Mutating a minibinder against a VOC family protein

The target was a VOC family protein from the Bacteroidota/Chlorobiota group.

Target sequence: MAKVVHFEIPAEDPKRAVEFFSTVFGWKFNRWGENNDYYLTESGPKEEPGIEGAIMKWNHPDQPIVNTIQVEDIESTLKLIEENGGEIVVPLQTIPGVGKHCYFKDPSGFLHGAMEPEME

Starting binder sequence: MEKLTLEEMFPKMSLVLYVVVFHKDESEEEKEEAFYKAAKNMGVSEEAIKKFFEYFKEVLEAMQ

A model of the two together, with the target as the first chain:
């Protein structure tokens, strides 16, 4: 069953947003790198329900929250997206070490990611 | 291309999405400039920007 496996929350001030989610919800964060404004969530043990995501510096105030859905067969999923009123906005890319990834709009016009992980 | 981790991929793909959506009707040169500016705004190192820029160009070509 396909599930959301990543979310991205854009923010004008990522440090303020990190502080908010940490204070209110107890979220913990690690930076992706030492000097960037992309903060990855760090949840507890993998046995606990929930997903990981990020808070990131926005580049436009209208940037939306974007969820990424993990699927078993991304190529079949792309066909279903297009057949059911969706639009592929960033074409499928193969990313060595990670797998395949694209971005699409649903029929309501909201942006989402979809990915198929690389097999080990 | 060098292998990436999930943690390396997501921020780079978010920059691609930003440019594709918010600079849709701009020239390739303008989109490339927007990509560099967005990456710097996010704090990505110059070396990392250069490596991922090839990916960005592949995306633009696939869209044409």
């Amino acid at each position: 069953m396909a599930k959301v496996v990543h979310f991205e929350i854009p923010a004008e001030d990522p440090k303020r947003a990190v502080e908010f989610f940490s204070t209110v919800f107890g979220w913990k964060f690690n930076r992706w790198g030492e000097n960037n404004d992309y903060y990855l969530t760090e949840s507890g043990p993998k046995e606990e329900p929930g997903i990981e995501g990020a808070i990131m510096k926005w580049n436009h105030p209208d940037q939306p929250i974007v969820n990424t859905i993990q699927v078993e067969d991304i190529e079949s999923t792309l066909k279903l997206i297009e057949e059911n009123g969706g639009e592929i906005v960033v074409p499928l890319q193969t990313i060595p070490g990670v797998g395949k990834h694209c971005y699409f709009k649903d029929p309501s016009g909201f942006l989402h990611g979809a990915m198929e992980p690389e097999m080990e | 291309m060098e292998k990436l981790t999930l943690e390396e991929m997501f921020p780079k793909m978010s920059l691609v999405l930003y440019v594709v959506v918010f600079h849709k009707d701009e020239s390739e040169e303008e989109k490339e400039e927007a990509f560099y500016k967005a990456a710097k705004n996010m704090g990505v190192s110059e070396e990392a920007i250069k490596k991922f820029f090839e990916y960005f160009k592949e995306v633009l070509e696939a869209m044409q």

Every structure and binding outcome described here came from a prediction, not a measurement.

The first step changed the binder from F to Y at position 22, in helix 1, where the phenyl ring lay against the target's loop residues H60, D62 and Q63. With this mutation, the predicted verdict for binding was essentially no change, and the starting design remained the parent sequence. Y22 kept those contacts and added hydrogen bonds to the backbone of target D62 and Q63, while binder Y18 lost touch with Q63. The gain and loss may have cancelled.

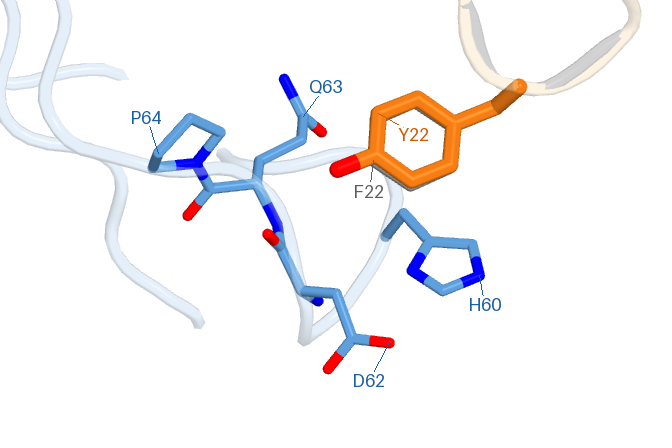
F to Y at position 22, with the old side chain in gray, the new one in orange and target H60, D62, Q63 and P64 in blue. Only one of the repeated predictions is pictured each time, with dashes for its possible hydrogen bonds; some don't hold up in repeat predictions, and the text doesn't count them.

Step 2 combined F to V at position 10, in helix 1, with A to L at position 38, in helix 2. F10 had rested on the target's strand residues H6 and T68, and A38 on its loop residue N59. When both went into the binder, predicted affinity fell sharply. No reliable bound structure emerged, so a cavity at position 10 and crowding at position 38 were only possible explanations.

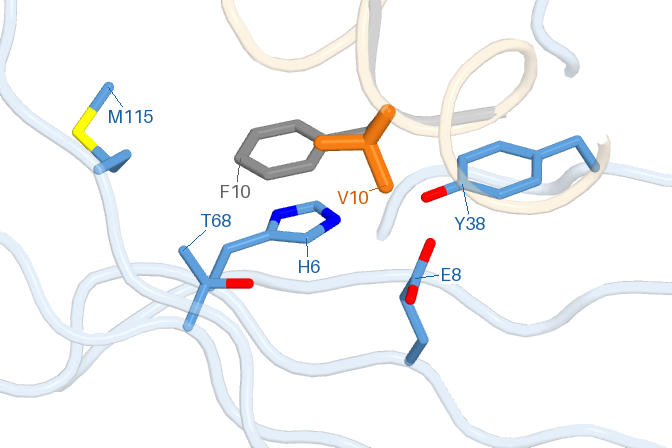
F to V at position 10, with target H6, E8, Y38, T68 and M115.

Step 3 made a single mutation at the alanine beside target N59, A to N at position 38. Engineered into the parent sequence, it greatly loosened modelled binding. The binder could not be placed with confidence, perhaps because an amide needed more room than alanine's methyl group.

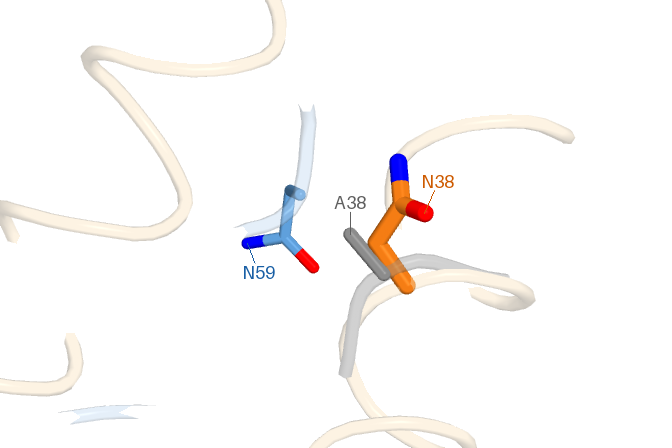
A to N at position 38, beside target N59.

Step 4 tried A to H at position 38, at the same contact with target N59. Its effect was to lower computed affinity steeply. The bound arrangement was again uncertain. Leucine, asparagine and histidine differ in chemistry but are all larger than alanine, which suggested a limit on size here.

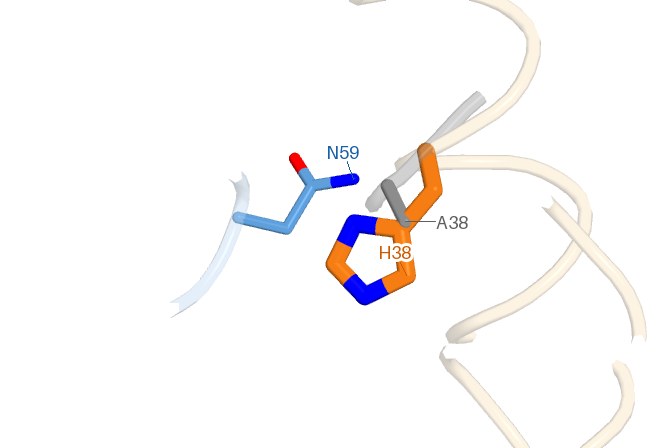
A to H at position 38, beside target N59.

Step 5 paired K to P at position 3, in the opening loop, with E to D at position 8, in helix 1. K3 had lain against target P96 and G97, and E8 had grazed target W32. The predicted verdict was little change, and neither mutation was kept. D8 formed a hydrogen bond to W32, but P3 found no lasting partner, and target P96 lost its contact with binder M1 and its backbone hydrogen bond with binder L4. Either these changes balanced or they mattered little.

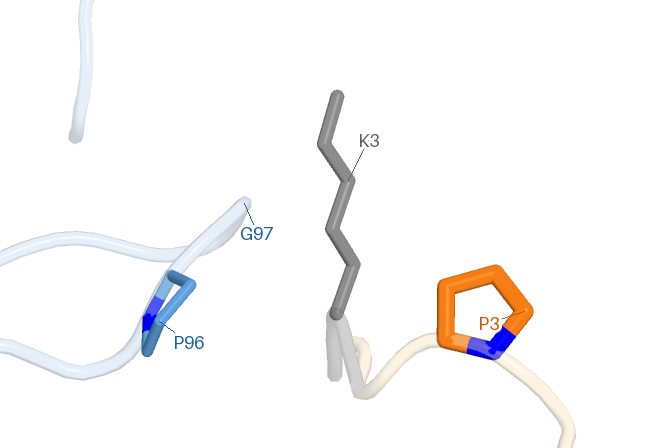
K to P at position 3, with target P96 and G97.

Step 6 introduced E to D at position 7, in helix 1. E7 had touched target L40 and made a hydrogen bond through its backbone to target W32. With the shorter acid in the binder, predicted affinity held, and the parent sequence stayed. D7 still reached L40 but lacked the hydrogen bond, which therefore seemed to contribute little.

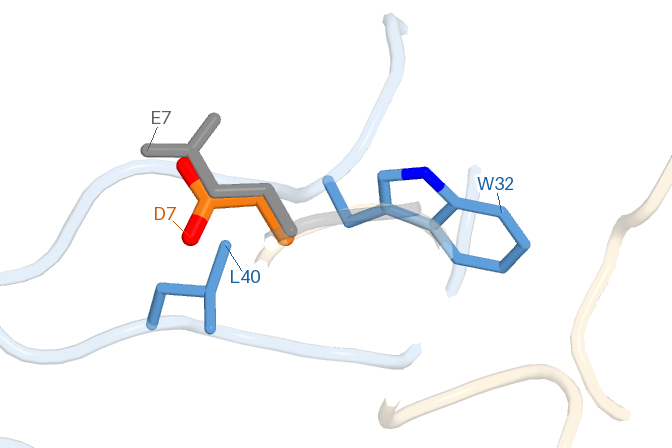
E to D at position 7, with target W32 and L40.

Step 7 changed V to L at position 44, in the loop after helix 2, where valine leaned on target W32. The mutation tightened modelled binding and became part of the parent sequence. L44 had the same partner, so the contacts alone did not explain the gain. Its longer hydrophobic side chain may have covered the indole ring more snugly.

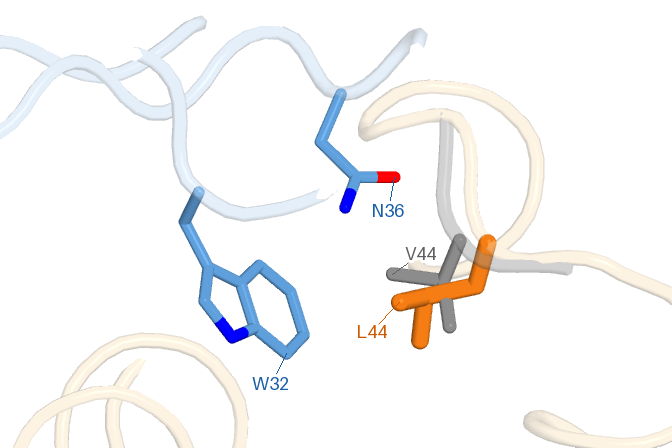
V to L at position 44, with target W32 and N36.

Step 8 made K to I at position 3, where lysine now only brushed target P96. This lowered computed affinity, and the mutation was dropped. I3 made no consistent contact with the target. Losing so light a touch hardly explained the result, though a hydrophobic group left facing water could have been unfavorable.

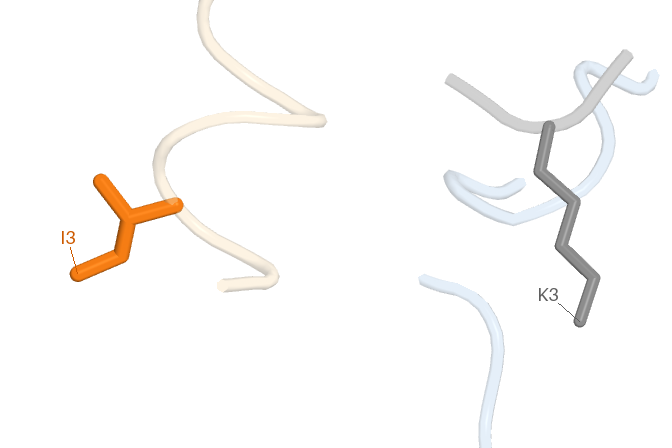
K to I at position 3, with the old binder laid onto the new pose and no target residue near enough to draw.

Step 9 joined S to L at position 14, in helix 1, with A to V at position 62, in helix 3. S14 had touched target M56 and bonded through its backbone to target Y103, while A62 sat against target P91. The predicted verdict was impairment. Both new residues kept these contacts and L14 also reached target E8, but binder Y18 and Y55 parted from target Q63 and Q93, respectively. Added bulk at either site may have shifted the helices.

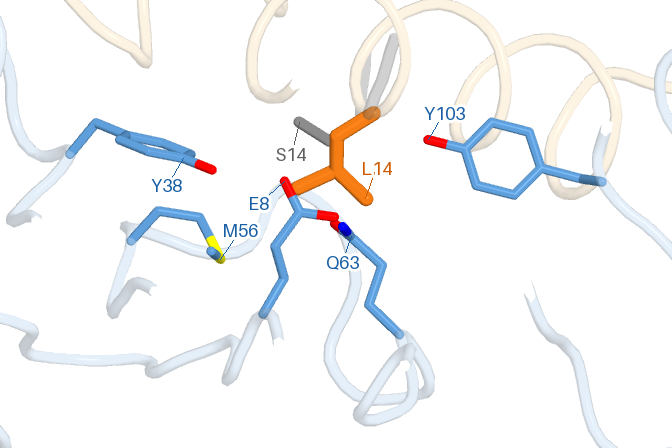
S to L at position 14, with target E8, Y38, M56, Q63 and Y103.

Step 10 changed Y to N at position 18, in helix 1, where the ring lay along target N59 and Q63. When asparagine went in, predicted affinity fell a long way. There was no dependable complex to inspect, but a short polar side chain probably could not replace the ring's broad packing surface.

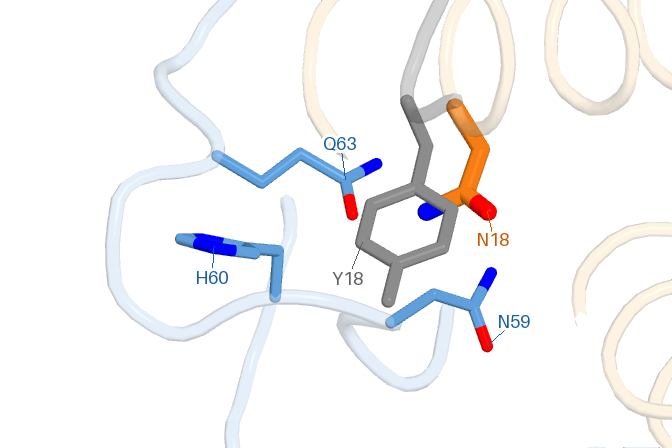
Y to N at position 18, with target N59, H60 and Q63.

Step 11 made two mutations in helix 1, L to V at position 17 and F to H at position 22. L17 had nestled against the target's strand residues Y103 and L111, and F22 against its H60, D62 and Q63. Built into the parent sequence, the pair severely loosened modelled binding and left the binder's placement uncertain. Valine's shorter reach, histidine's greater polarity or both could have been responsible.

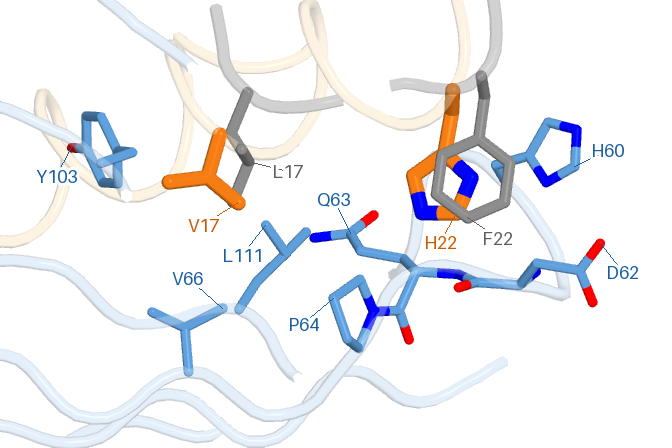
L to V at position 17 and F to H at position 22, with target residues including H60, D62, Q63, Y103 and L111.

Step 12 combined N to Y at position 41, in helix 2, with G to H at position 43, in the following loop. N41 had touched target K57 and formed hydrogen bonds to target N59 and the W58 backbone, while G43 skimmed target N35 and N36. Together the mutations lowered computed affinity greatly. Y41 lay against K57 and N59 without those hydrogen bonds, and binder Y18 lost target Q63. New contacts, including a hydrogen bond from H43 to target D37, apparently did not compensate, although neither mutation was tested alone.

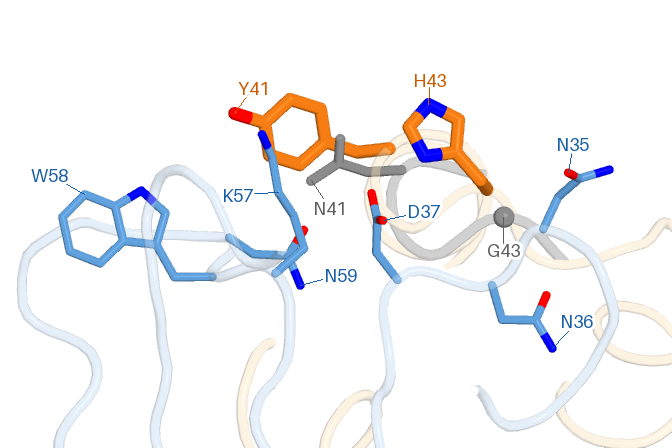
N to Y at position 41 and G to H at position 43, with target N35, N36, D37, K57, W58 and N59.

Step 13 introduced L to I at position 6 and L to R at position 17, both in helix 1. L6 had contacted target V98, and L17 target Y103 and L111. The predicted verdict was no real change, so the parent sequence stood. I6 added target M115. R17 retained leucine's partners, reached target V66, and formed a salt bridge with target E8 and a hydrogen bond to Y103. Meanwhile, binder S14 traded its bond to Y103 for one to target E8, and binder V16 left target V90. Arginine's long stem plausibly stood in for leucine while the nearby acid accommodated its charge.

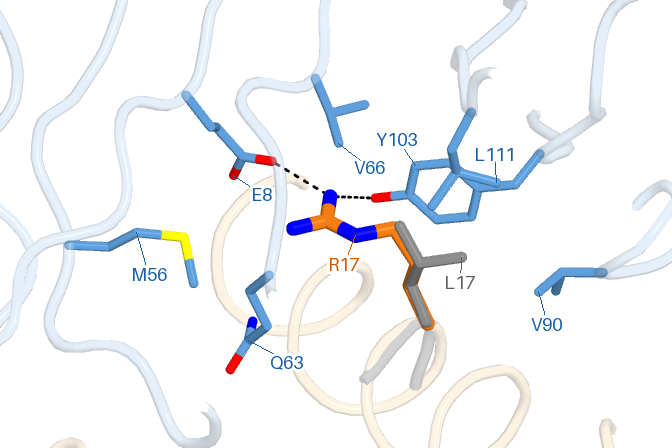
L to R at position 17, with target residues including E8, V66, Y103 and L111.

Step 14 paired V to Y at position 21, in helix 1, with N to M at position 41. V21 had made glancing contact with target V89 and L111, and N41 had engaged target K57, W58 and N59. With both in the binder, predicted affinity fell heavily, and no trustworthy pose was found. Methionine cannot reproduce an amide's hydrogen bonds, a reading consistent with step 12, but the bulky Y21 may also have interfered.

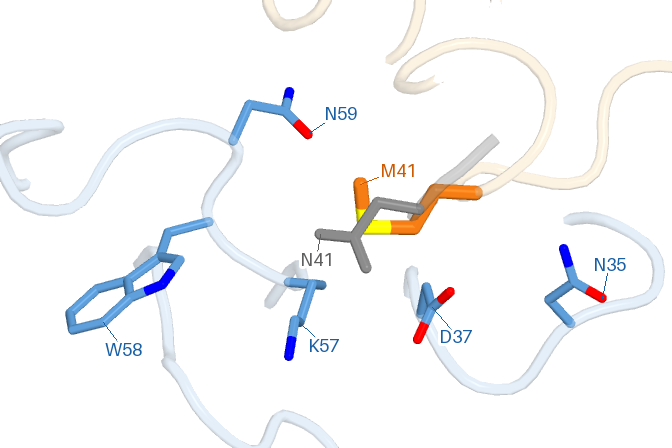
N to M at position 41, with target N35, D37, K57, W58 and N59.

Step 15 tried Y to W at position 18 with G to F at position 43. Y18 had rested on target N59 and Q63, and G43 had lightly met target N35 and N36. In the parent sequence, these mutations loosened modelled binding drastically. The new rings met the same partners, but binder V20 lost target V89, and binder N41 lost target K57 and its bond to the W58 backbone. One or both rings may have wedged neighboring contacts apart.

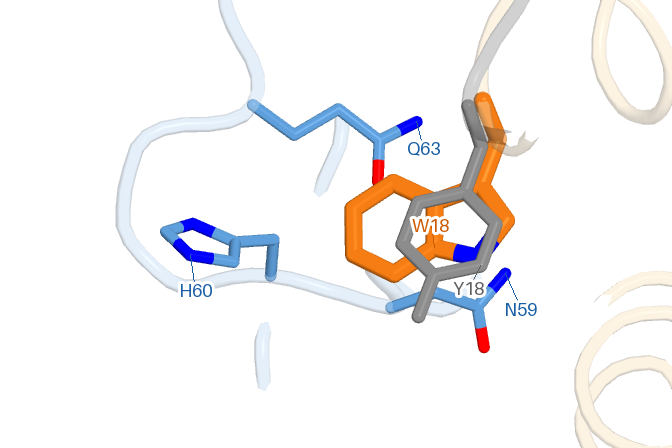
Y to W at position 18, with target N59, H60 and Q63.

Step 16 combined G to N at position 43 with A to Q at position 48, in helix 3. G43 had only just reached target N35 and N36, and A48 had no regular partner. The pair raised computed affinity and was carried forward. N43 settled against N35 and hydrogen-bonded to its backbone, Q48 reached target W32, and binder M42 gained packing with target D37. Amide side chains seemed to suit this largely polar target loop, though the credit could not be divided between them.

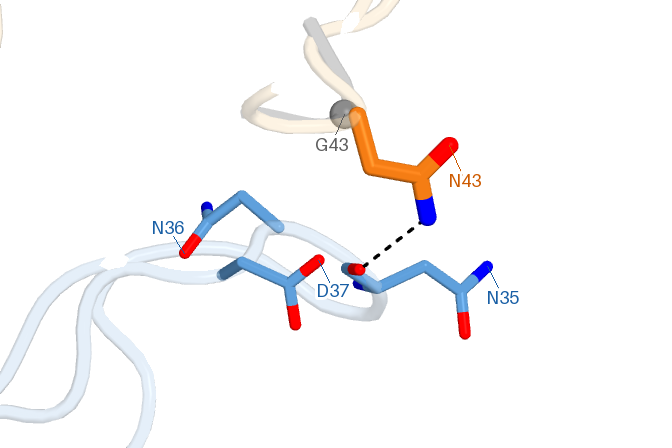
G to N at position 43, with target N35, N36 and D37.

Step 17 changed M to W at position 42, in helix 2. M42 had lain against target D37 and Y38, sharing a backbone hydrogen bond with D37. The predicted verdict was weaker binding, and methionine stayed. W42 kept that bond and Y38, reached target M56 and K57, and bonded to the K57 backbone. However, binder F10 lost Y38, and binder K12 and M13 lost hydrogen bonds to target Q93 and Y103, respectively. The large ring probably won local contacts at the cost of unsettling helix 1.

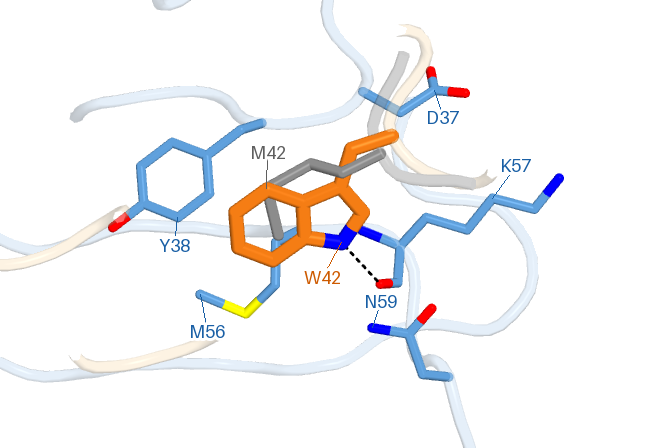
M to W at position 42, with target D37, Y38, M56, K57 and N59.

Step 18 brought together L to K at position 6 and E to D at position 8, whose old side chains touched target V98 and W32, respectively. When they entered the binder, predicted affinity rose, and both were kept. K6 still met V98 and added a salt bridge to target E120, while D8 hydrogen-bonded to W32. Binder M42 gained target M56, though binder E7, F10 and Q48 lost contacts. Since D8 had appeared without net benefit in step 5, the salt bridge was a plausible contributor, but neither mutation was isolated.

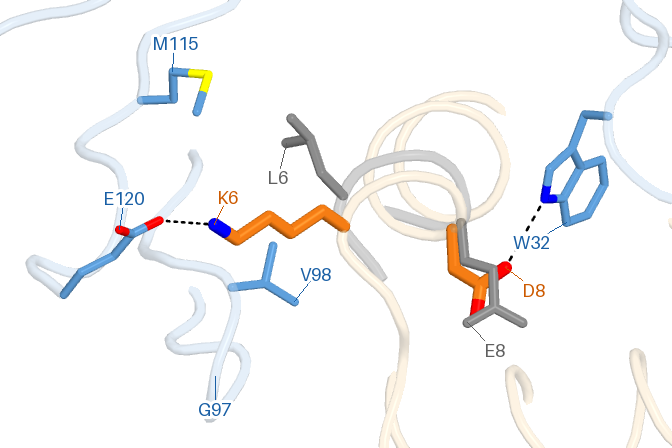
L to K at position 6 and E to D at position 8, with target W32, G97, V98, M115 and E120.

The best design overall carried K6, D8, N43, L44 and Q48. Its interface was modelled with confidence, and its predicted binding was far better than that of the starting design.

Final binder sequence: MEKLTKEDMFPKMSLVLYVVVFHKDESEEEKEEAFYKAAKNMNLSEEQIKKFFEYFKEVLEAMQ

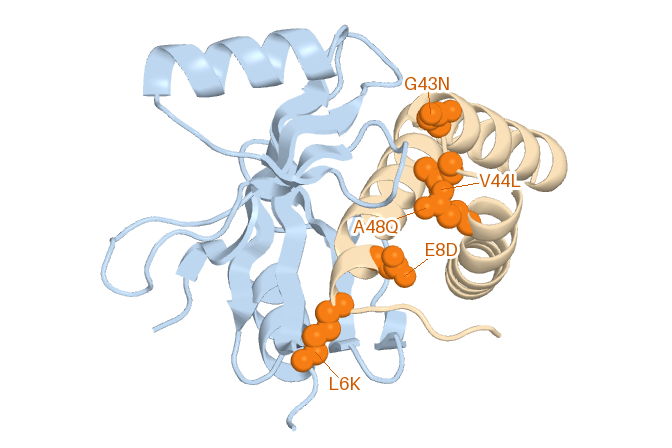
The final complex, with the target in pale blue, the binder in pale orange and the side chains that differ from the start as orange spheres.

Against this target, the predictions favored a largely hydrophobic face on helix 1, with binder M9, F10, M13 and L17 covering target strand residues such as H6, I95, H101, Y103 and L111. Position 17 also tolerated arginine, alongside I6, with target E8 available to pair with its charge. The target loop from W58 to Q63 was best matched by tyrosine at binder position 18, phenylalanine or tyrosine at 22, a small alanine at 38 and, apparently, a hydrogen-bonding asparagine at 41. On helix 3, Y55, V59, A62 and M63 lined the target's P91 to I95 stretch, though they went largely untested.

Around that core, the predictions favored leucine at position 44 against target W32 and methionine over tryptophan at 42. They also favored two pairs of polar residues: amides at 43 and 48, which in the final model hydrogen-bonded to target N35 and N36, and lysine at 6 with aspartate at 8, facing target E120 and W32. They disfavored enlarging position 38, shrinking 18 and placing isoleucine at 3. With less certainty, because the mutations came in pairs, they also disfavored valine at 10 or 17, leucine at 14, tryptophan at 18, replacing N41 and rings at 43. Added contacts did not help predicted binding when bulky residues gained them at the expense of established ones.